Designing a minibinder for molybdenum cofactor guanylyltransferase

The binder covers a largely helical surface of molybdenum cofactor guanylyltransferase from Lysobacter, where exposed leucines sit among polar side chains and loops. It is a 68-residue miniprotein that presents its second and third helices and the loop between them.

Target sequence: MRDTMSQAFIGVVLAGGRSTRMGQDKALLELDGRSLLEHAVQLLRDAGASRVLVSGCYAGYDCIEDTVPGLGPVGGIASVASALPATHALFVAVDMTGLDHLLLLQLLAGLQGHRAARFAGQPLPWAARVDSSLKAATARLMQRSPAGVSMHALHAAVDGIDLPAGDGLAALRNVNTPQDWRNLPR

Starting binder: PSRLERELDELYEVSLKIDRGEISEEELMDLYARMFSIHVSVLPGENKRAYRLFSKVHKAYVRYRYSN

Co-folded model of the target and the binder:
């Protein structure tokens, strides 16, 4: 029996990518004594996700590995979507440490009339209806893109909506180097 | 006061039941649904009062879900 709000959703951390500038697994970098992966999982729990999945392979987490490695966030989304029933999901990268979990909930409103939502100019975080249409779109893009698959292409392929992004959303920037951590907005 | 401000006054009064441990499941779900609707209808940073109240209500809602 479902006793939750109309916006029930699964949270997904896309942890399989690596920053070439850091030379190590970005998900395991620490901020305030916790890994970026831990921060991202907690972000989605604080937002109220019914489950939190991790795209990648990390002990102690509910993980789904990419079927085809090296395809970036779209590859991770495709693998996770294949493992899920029809649902709503919020996808985040590991390096979104400054993101306010309540802002994620605004993306869910975009799903009321659309298959996906993002903040304008920001490929992640990404809200989507996980269904056969999403699975087909990811499969099609991955088959046709040997050079790589972009979140922009996936968002366009499912006719996703862009929500307004104000200056207060600067915390949506990815953290790509340790020096970038000193510049995170409050 | 504006229509939004009057609604926030009403929702704030209901939210005090959270602090007192007196809020029913039905009341919490209704309060959350109404605060969620306000939260998604304003731009980020546009209304700090609404944001703070939603933060309180959302925390209570998430706690309820993890407790059960």
């Amino acid at each position: 029996m479902r006793d939750t709000m109309s916006q029930a959703f699964i949270g997904v951390v896309l942890a399989g990518g690596r920053s070439t500038r850091m030379g190590q697994d970005k998900a395991l970098l620490e901020l305030d004594g916790r890994s970026l992966l831990e921060h991202a999982v907690q972000l989605l729990r604080d937002a109220g996700a019914s489950r939190v999945l991790v795209s990648g392979c990390y002990a102690g987490y509910d993980c789904i590995e990419d079927t085809v490695p090296g395809l970036g966030p779209v590859g991770g989304i495709a693998s996770v979507a294949s493992a899920l029933p029809a649902t709503h999901a919020l996808f985040v990268a590991v390096d979104m440490t400054g993101l306010d979990h309540l802002l994620l909930l605004q993306l869910l409103a975009g799903l009321q009339g659309h298959r996906a939502a993002r903040f304008a100019g920001q490929p992640l975080p990404w809200a989507a209806r996980v269904d056969s249409s999403l699975k087909a779109a990811t499969a099609r893009l991955m088959q046709r893109s040997p050079a790589g698959v972009s979140m922009h292409a996936l968002h366009a392929a499912v006719d996703g909506i862009d929500l307004p992004a104000g200056d207060g959303l600067a915390a949506l920037r990815n953290v790509n180097t340790p020096q970038d951590w000193r510049n995170l907005p409050r | 006061p504006s229509r939004l401000e009057r609604e926030l006054d009403e929702l704030y009064e209901v939210s005090l039941k959270i602090d007192r441990g007196e809020i029913s499941e039905e009341e919490l779900m209704d309060l959350y649904a109404r605060m969620f609707s306000i939260h998604v209808s304003v731009l980020p940073g546009e209304n700090k009062r609404a944001y703070r109240l939603f933060s309180k209500v959302h925390k209570a809602y998430v706690r309820y879900r993890y407790s059960n």

All structures and binding outcomes here are computed, and none has been tested by experiment. Every mutation is in the binder, and each variant is built on, and compared with, the best design so far.

1. Would asparagine in place of Phe36, lysine in place of Pro44, phenylalanine in place of Tyr51 and histidine in place of Tyr61 hurt the predicted grip? Yes, greatly, leaving no reliable pose. In the starting design, Phe36 rests on target Gln7, Pro44 on target Leu103 and Gln106, and Tyr51 hydrogen-bonds to target Asp100. Phenylalanine cannot make that bond, but any of the mutations may share the blame.

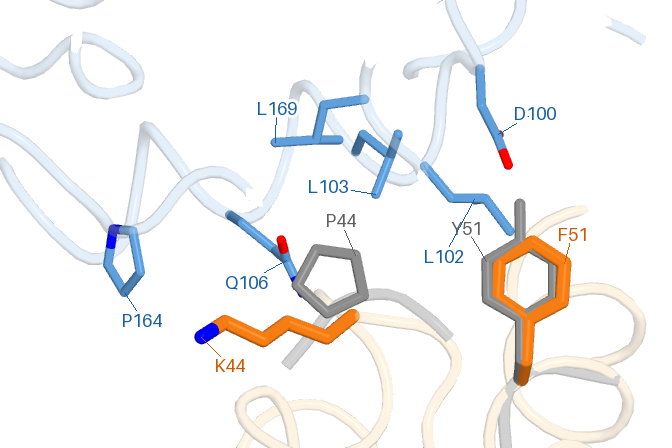
Lys44 and Phe51 overlaid on the earlier pose near target Asp100, Leu103 and Gln106, with old side chains gray, new ones orange and target residues blue. The close-ups each come from a single predicted structure, whose polar contacts are dashed; a bond that most other predictions lack is treated as absent in the text.

2. What do glutamate in place of Arg65 and aspartate in place of Tyr66 do to predicted affinity? They reduce it. These third-helix positions offer only Tyr66's brush with target Ala49, which disappears. The binder shifts and its Leu53 meets target Trp181, perhaps in response to the added negative charge.

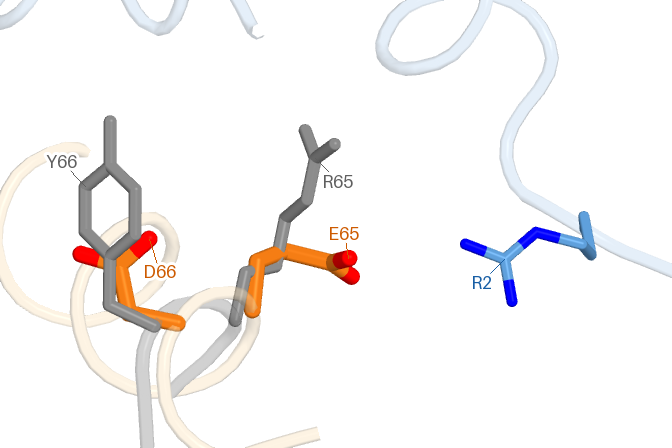
Glu65 and Asp66 near target Arg2, with the old binder overlaid on the new pose.

3. Does the variant with valine in place of Tyr32 and serine in place of Tyr64 show enhanced predicted affinity? No, it is sharply diminished, and the placement becomes uncertain. Tyr32 only grazes target Leu105 and Tyr64 has no lasting target contact, so the contacts do not explain the loss.

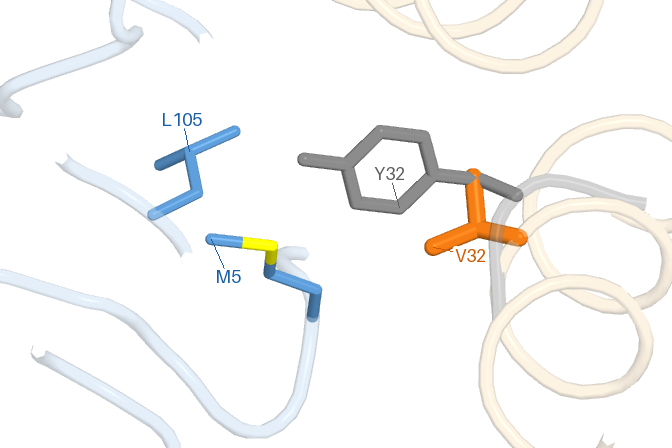
Valine in place of Tyr32, overlaid on the earlier pose near target Met5 and Leu105.

4. Is the variant with leucine in place of His39, glutamate in place of Tyr51 and leucine in place of Val62 a predicted downgrade? Yes, it is. Leu39 lacks histidine's hydrogen bond to the backbone of target Leu102, and Glu51 lacks tyrosine's bond to target Asp100. Leu62 simply keeps valine's contact with target Gly48. The unreplaced bonds plausibly account for the decline.

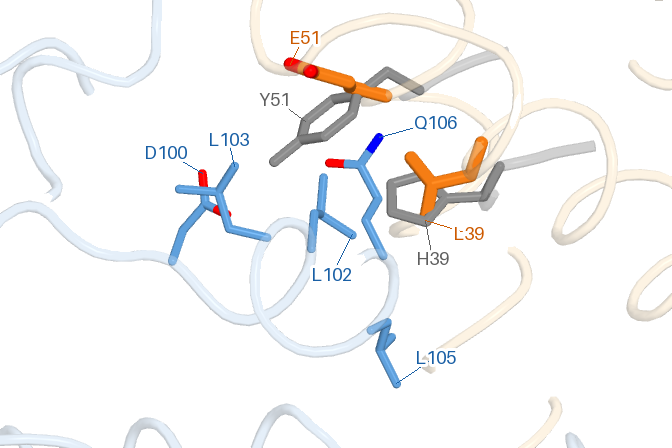
Leu39 and Glu51 with target Asp100, Leu102 and Gln106.

5. Do glutamate in place of Phe36 and methionine in place of Arg65 favour or disfavour modelled binding? They strongly disfavour it, and no dependable pose emerges. Arg65 has no stable target contact, so the likelier cause is trading the second-helix ring that lies against target Gln7 for a charge that is costly to bury.

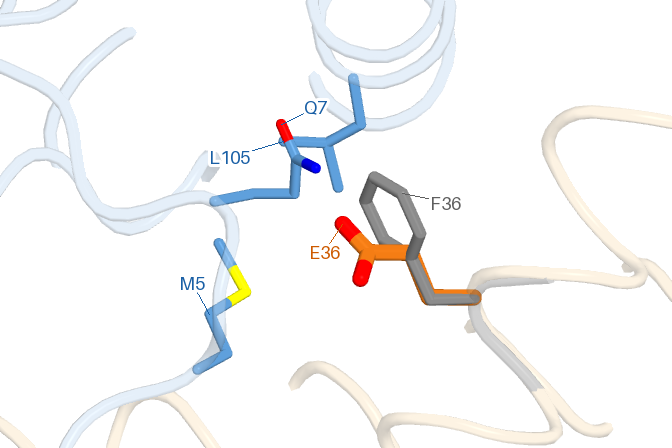
Glutamate in place of Phe36, overlaid on the earlier pose near target Met5, Gln7 and Leu105.

6. Would glutamine in place of Met29 and methionine in place of Ser55 hurt the predicted grip? Yes, severely, and the binder finds no settled position. Met29 makes no regular target contact and Ser55 just skims target Leu102, leaving the cause unclear.

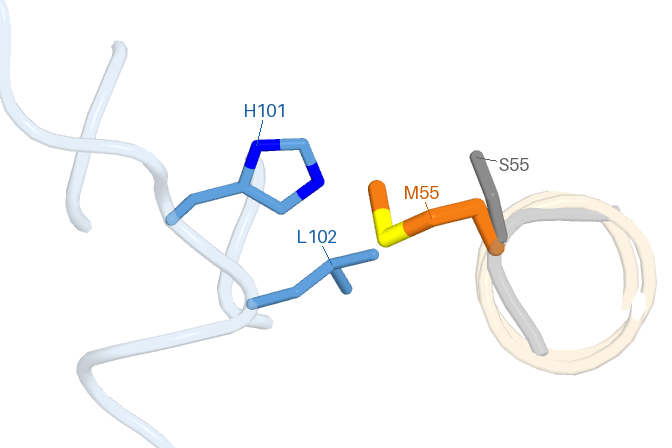
Methionine in place of Ser55, overlaid on the earlier pose near target His101 and Leu102.

7. What do aspartate in place of Ser37, glycine in place of Val40 and glutamate in place of Tyr51 do to predicted affinity? They cut it steeply, with no trustworthy pose. Glycine removes the side chain that meets target Gln106 and Ala109, while glutamate removes the ring on target Asp100 and Leu102. In this setting, nothing seems to compensate.

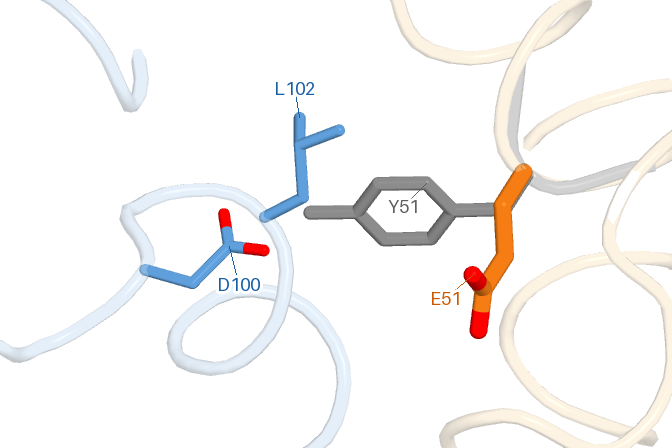
Glutamate in place of Tyr51, overlaid on the earlier pose near target Asp100 and Leu102.

8. Do glutamate in place of His39 and methionine in place of Phe54 enhance predicted affinity? No, it falls a long way and the pose is unresolved. Both original rings lie against target Leu102, and Phe54 also covers target Leu105. A charge and a flexible chain probably make a poor cover for these leucines.

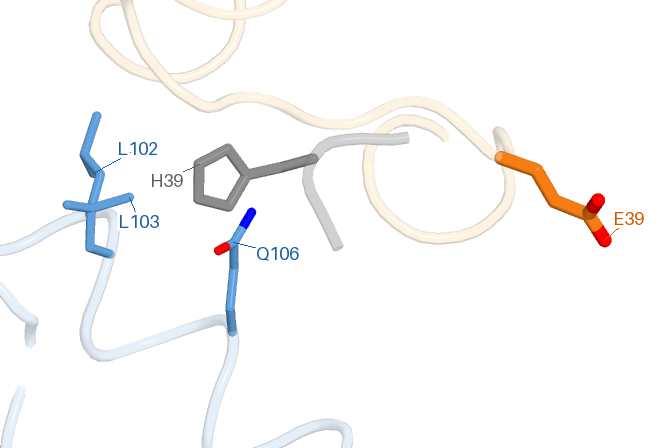
Glutamate in place of His39, overlaid on the earlier pose near target Leu102, Leu103 and Gln106.

9. Is the variant with phenylalanine in place of Tyr32 and histidine in place of Tyr66 a predicted downgrade? Yes, a large one, without a credible pose. The tyrosines only brush target Leu105 and Ala49 respectively, and both replacements stay aromatic, so the contacts offer little explanation.

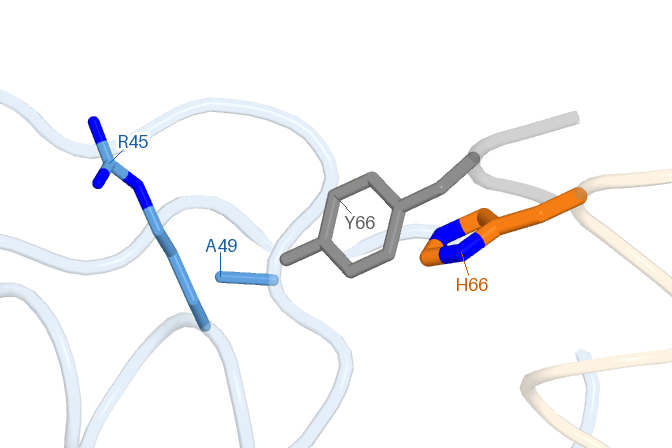
Histidine in place of Tyr66, with target Arg45 and Ala49.

10. Do leucine in place of Val62 and arginine in place of Tyr66 favour or disfavour modelled binding? They favour it, and both are carried forward. The longer Leu62 reaches target Asp46 as well as Gly48, while Arg66 holds no lasting contact and binder His58 leaves target Ala47. The extra reach may help, though Leu62 also appears in the unsuccessful variant 4, and neither mutation is tested alone.

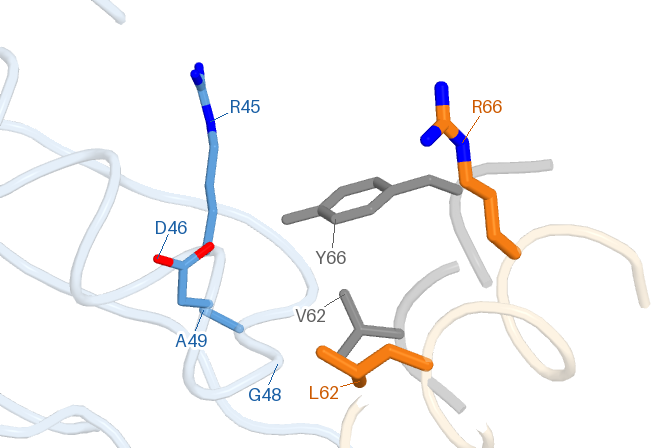
Leu62 and Arg66 with target Arg45, Asp46, Gly48 and Ala49.

11. Would isoleucine in place of Val14 and glutamate in place of Tyr51 hurt the predicted grip? Yes, considerably. Position 14, in the first helix, stays clear of the target. Glu51 loses the hydrogen bond to target Asp100 and scarcely reaches target Leu102, suggesting that it gives up tyrosine's contacts without finding a new partner.

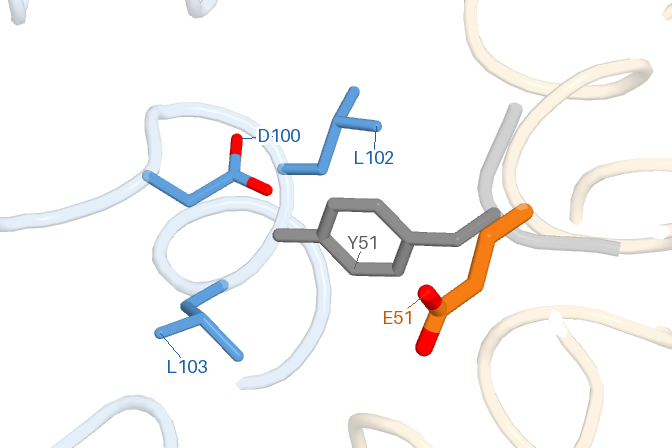
Glutamate in place of Tyr51, with target Asp100, Leu102 and Leu103.

12. What do methionine in place of Ala33, tryptophan in place of Phe36, phenylalanine in place of Val40 and alanine in place of Leu62 do to predicted affinity? They reduce it drastically, and no convincing pose remains. Three larger side chains may crowd the second helix where it meets target Met5, Leu105, Gln106 and Ala109. Alanine also removes the leucine that reaches target Asp46 and Gly48.

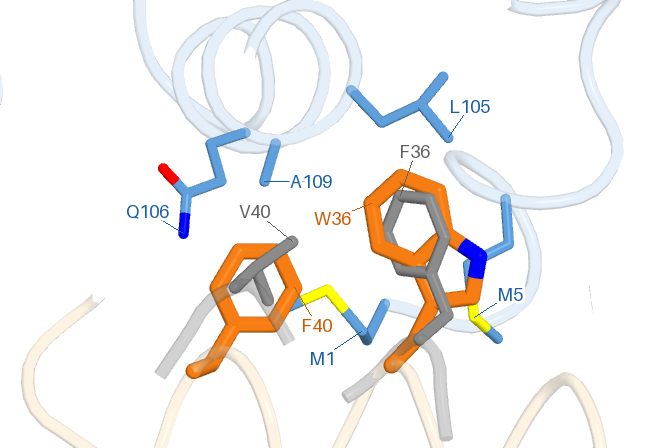
Phe40 and Trp36 overlaid on the earlier pose near target Met5, Leu105, Gln106 and Ala109.

13. Do leucine in place of His39, glutamate in place of Tyr51 and glutamate in place of Ser55 enhance predicted affinity? No, it is much diminished. Glu55 gains a hydrogen bond to target His101, but the bonds from His39 to target Leu102 and from Tyr51 to target Asp100 go. Binder Val40 and His58 also lose contacts, and together these losses appear to outweigh the gain.

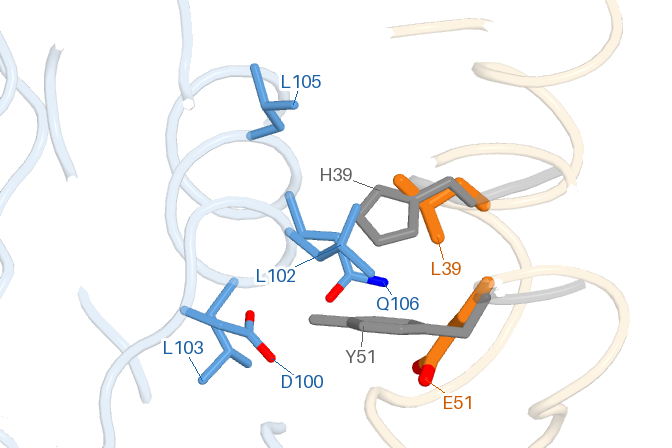
Leu39 and Glu51 with target Asp100, Leu102 and Gln106.

14. Is the variant with leucine in place of His39, glycine in place of Val40, alanine in place of Leu43 and glutamate in place of Tyr51 a predicted downgrade? No, it is an upgrade, and all four mutations are kept. Leu39 trades histidine's hydrogen bonds for packing across target Leu102, Leu105 and Gln106, and Glu51 now hydrogen-bonds to target Gln106. Gly40 only grazes the target, Ala43 retains target Pro164, and binder Phe36 moves from target Leu105 to Leu108 and Ala109.

Leu39 and Glu51 fare poorly in variants 4 and 13, so the smaller residues at 40 and 43 may let them settle differently. Gly40 with Glu51 is not enough in variant 7, which also points to the combination.

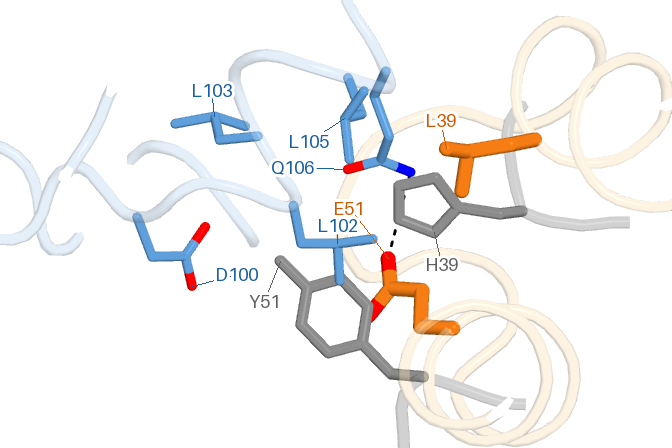
Leu39 and Glu51 with target Leu102, Leu105 and Gln106.

15. Do aspartate in place of Ser37, glutamate in place of Ser55 and arginine in place of Tyr61 favour or disfavour modelled binding? They favour it, and all three are retained. Tyr61 merely skims target Ser6, whereas the long, hydrogen-donating Arg61 bonds to the backbone of target Ser6 and Gln7. Glu55 bonds to target His101, and Asp37 has no steady partner. The new bonds probably help, this time with the central contacts preserved.

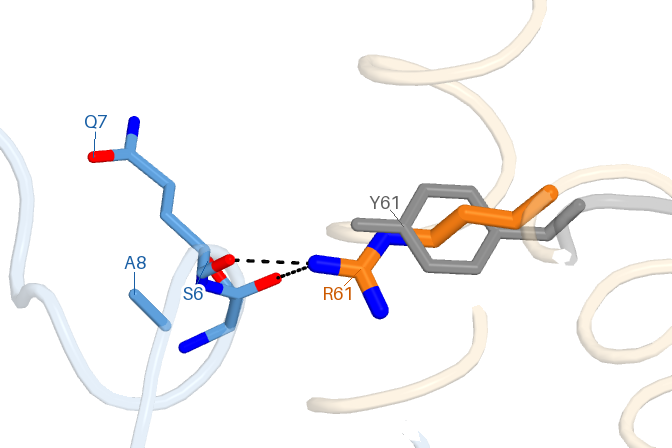
Arginine in place of Tyr61, with target Ser6, Gln7 and Ala8.

16. Would arginine in place of Lys48 and valine in place of His58 hurt the predicted grip? Yes, markedly. Arg48 gives up only a faint contact with target Asp167. Val58 still meets target Leu105, but loses target Ala47 and cannot make histidine's hydrogen bond to the backbone of target Asp46, the likelier cost. Binder Glu51 also loses its bond to target Gln106.

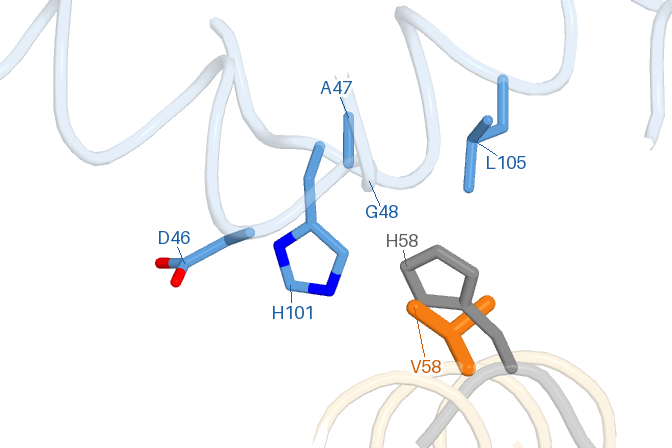
Valine in place of His58, with target Asp46, Ala47 and Leu105.

17. What do tyrosine in place of Leu39 and proline in place of Glu55 do to predicted affinity? They lower it substantially. Tyr39 keeps most of leucine's contacts but loses target Ala109. Pro55 swaps the bond to target His101 for contact with target Leu102, and may distort the third helix: binder Glu51 and Phe54 both leave that leucine. New hydrogen bonds from binder Asp37 and Val42 apparently do not compensate.

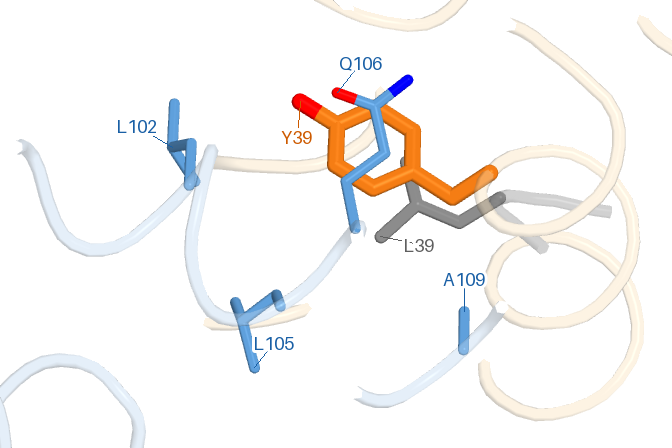
Tyrosine in place of Leu39, with target Leu102, Leu105, Gln106 and Ala109.

The best design overall is variant 15, which combines the mutations of variants 10, 14 and 15. Its interface is confidently modelled, and it is predicted to bind far better than the starting design.

Final binder: PSRLERELDELYEVSLKIDRGEISEEELMDLYARMFDILGSVAPGENKRAERLFEKVHKARLRYRRSN

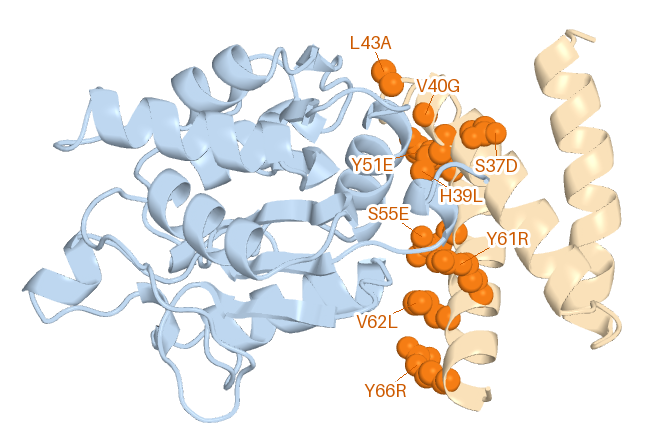
The whole final complex, with the target pale blue, the binder pale orange and side chains that differ from the start as orange spheres.

On this target, the predictions favour a nonpolar cover for the helix running from Leu102 to Ala109, supplied by binder Phe36, Leu39 and Phe54. Small residues at binder positions 40 and 43 accompany that fit, and binder Pro44 rests on target Leu103, Gln106 and Phe119. Around this core they favour polar side chains with partners in reach: binder Glu51 with target Gln106, Glu55 with target His101, His58 with the backbone of target Asp46, and Arg61 with the backbone of target Ser6 and Gln7.

The predictions disfavour variants with charge at binder position 36 or 39, added bulk along the second helix, proline at 55, replacement of Tyr32, or hydrogen bonds lost with nothing in return. Since every variant carries several mutations, these preferences are inferences, best applied to neighbouring positions together.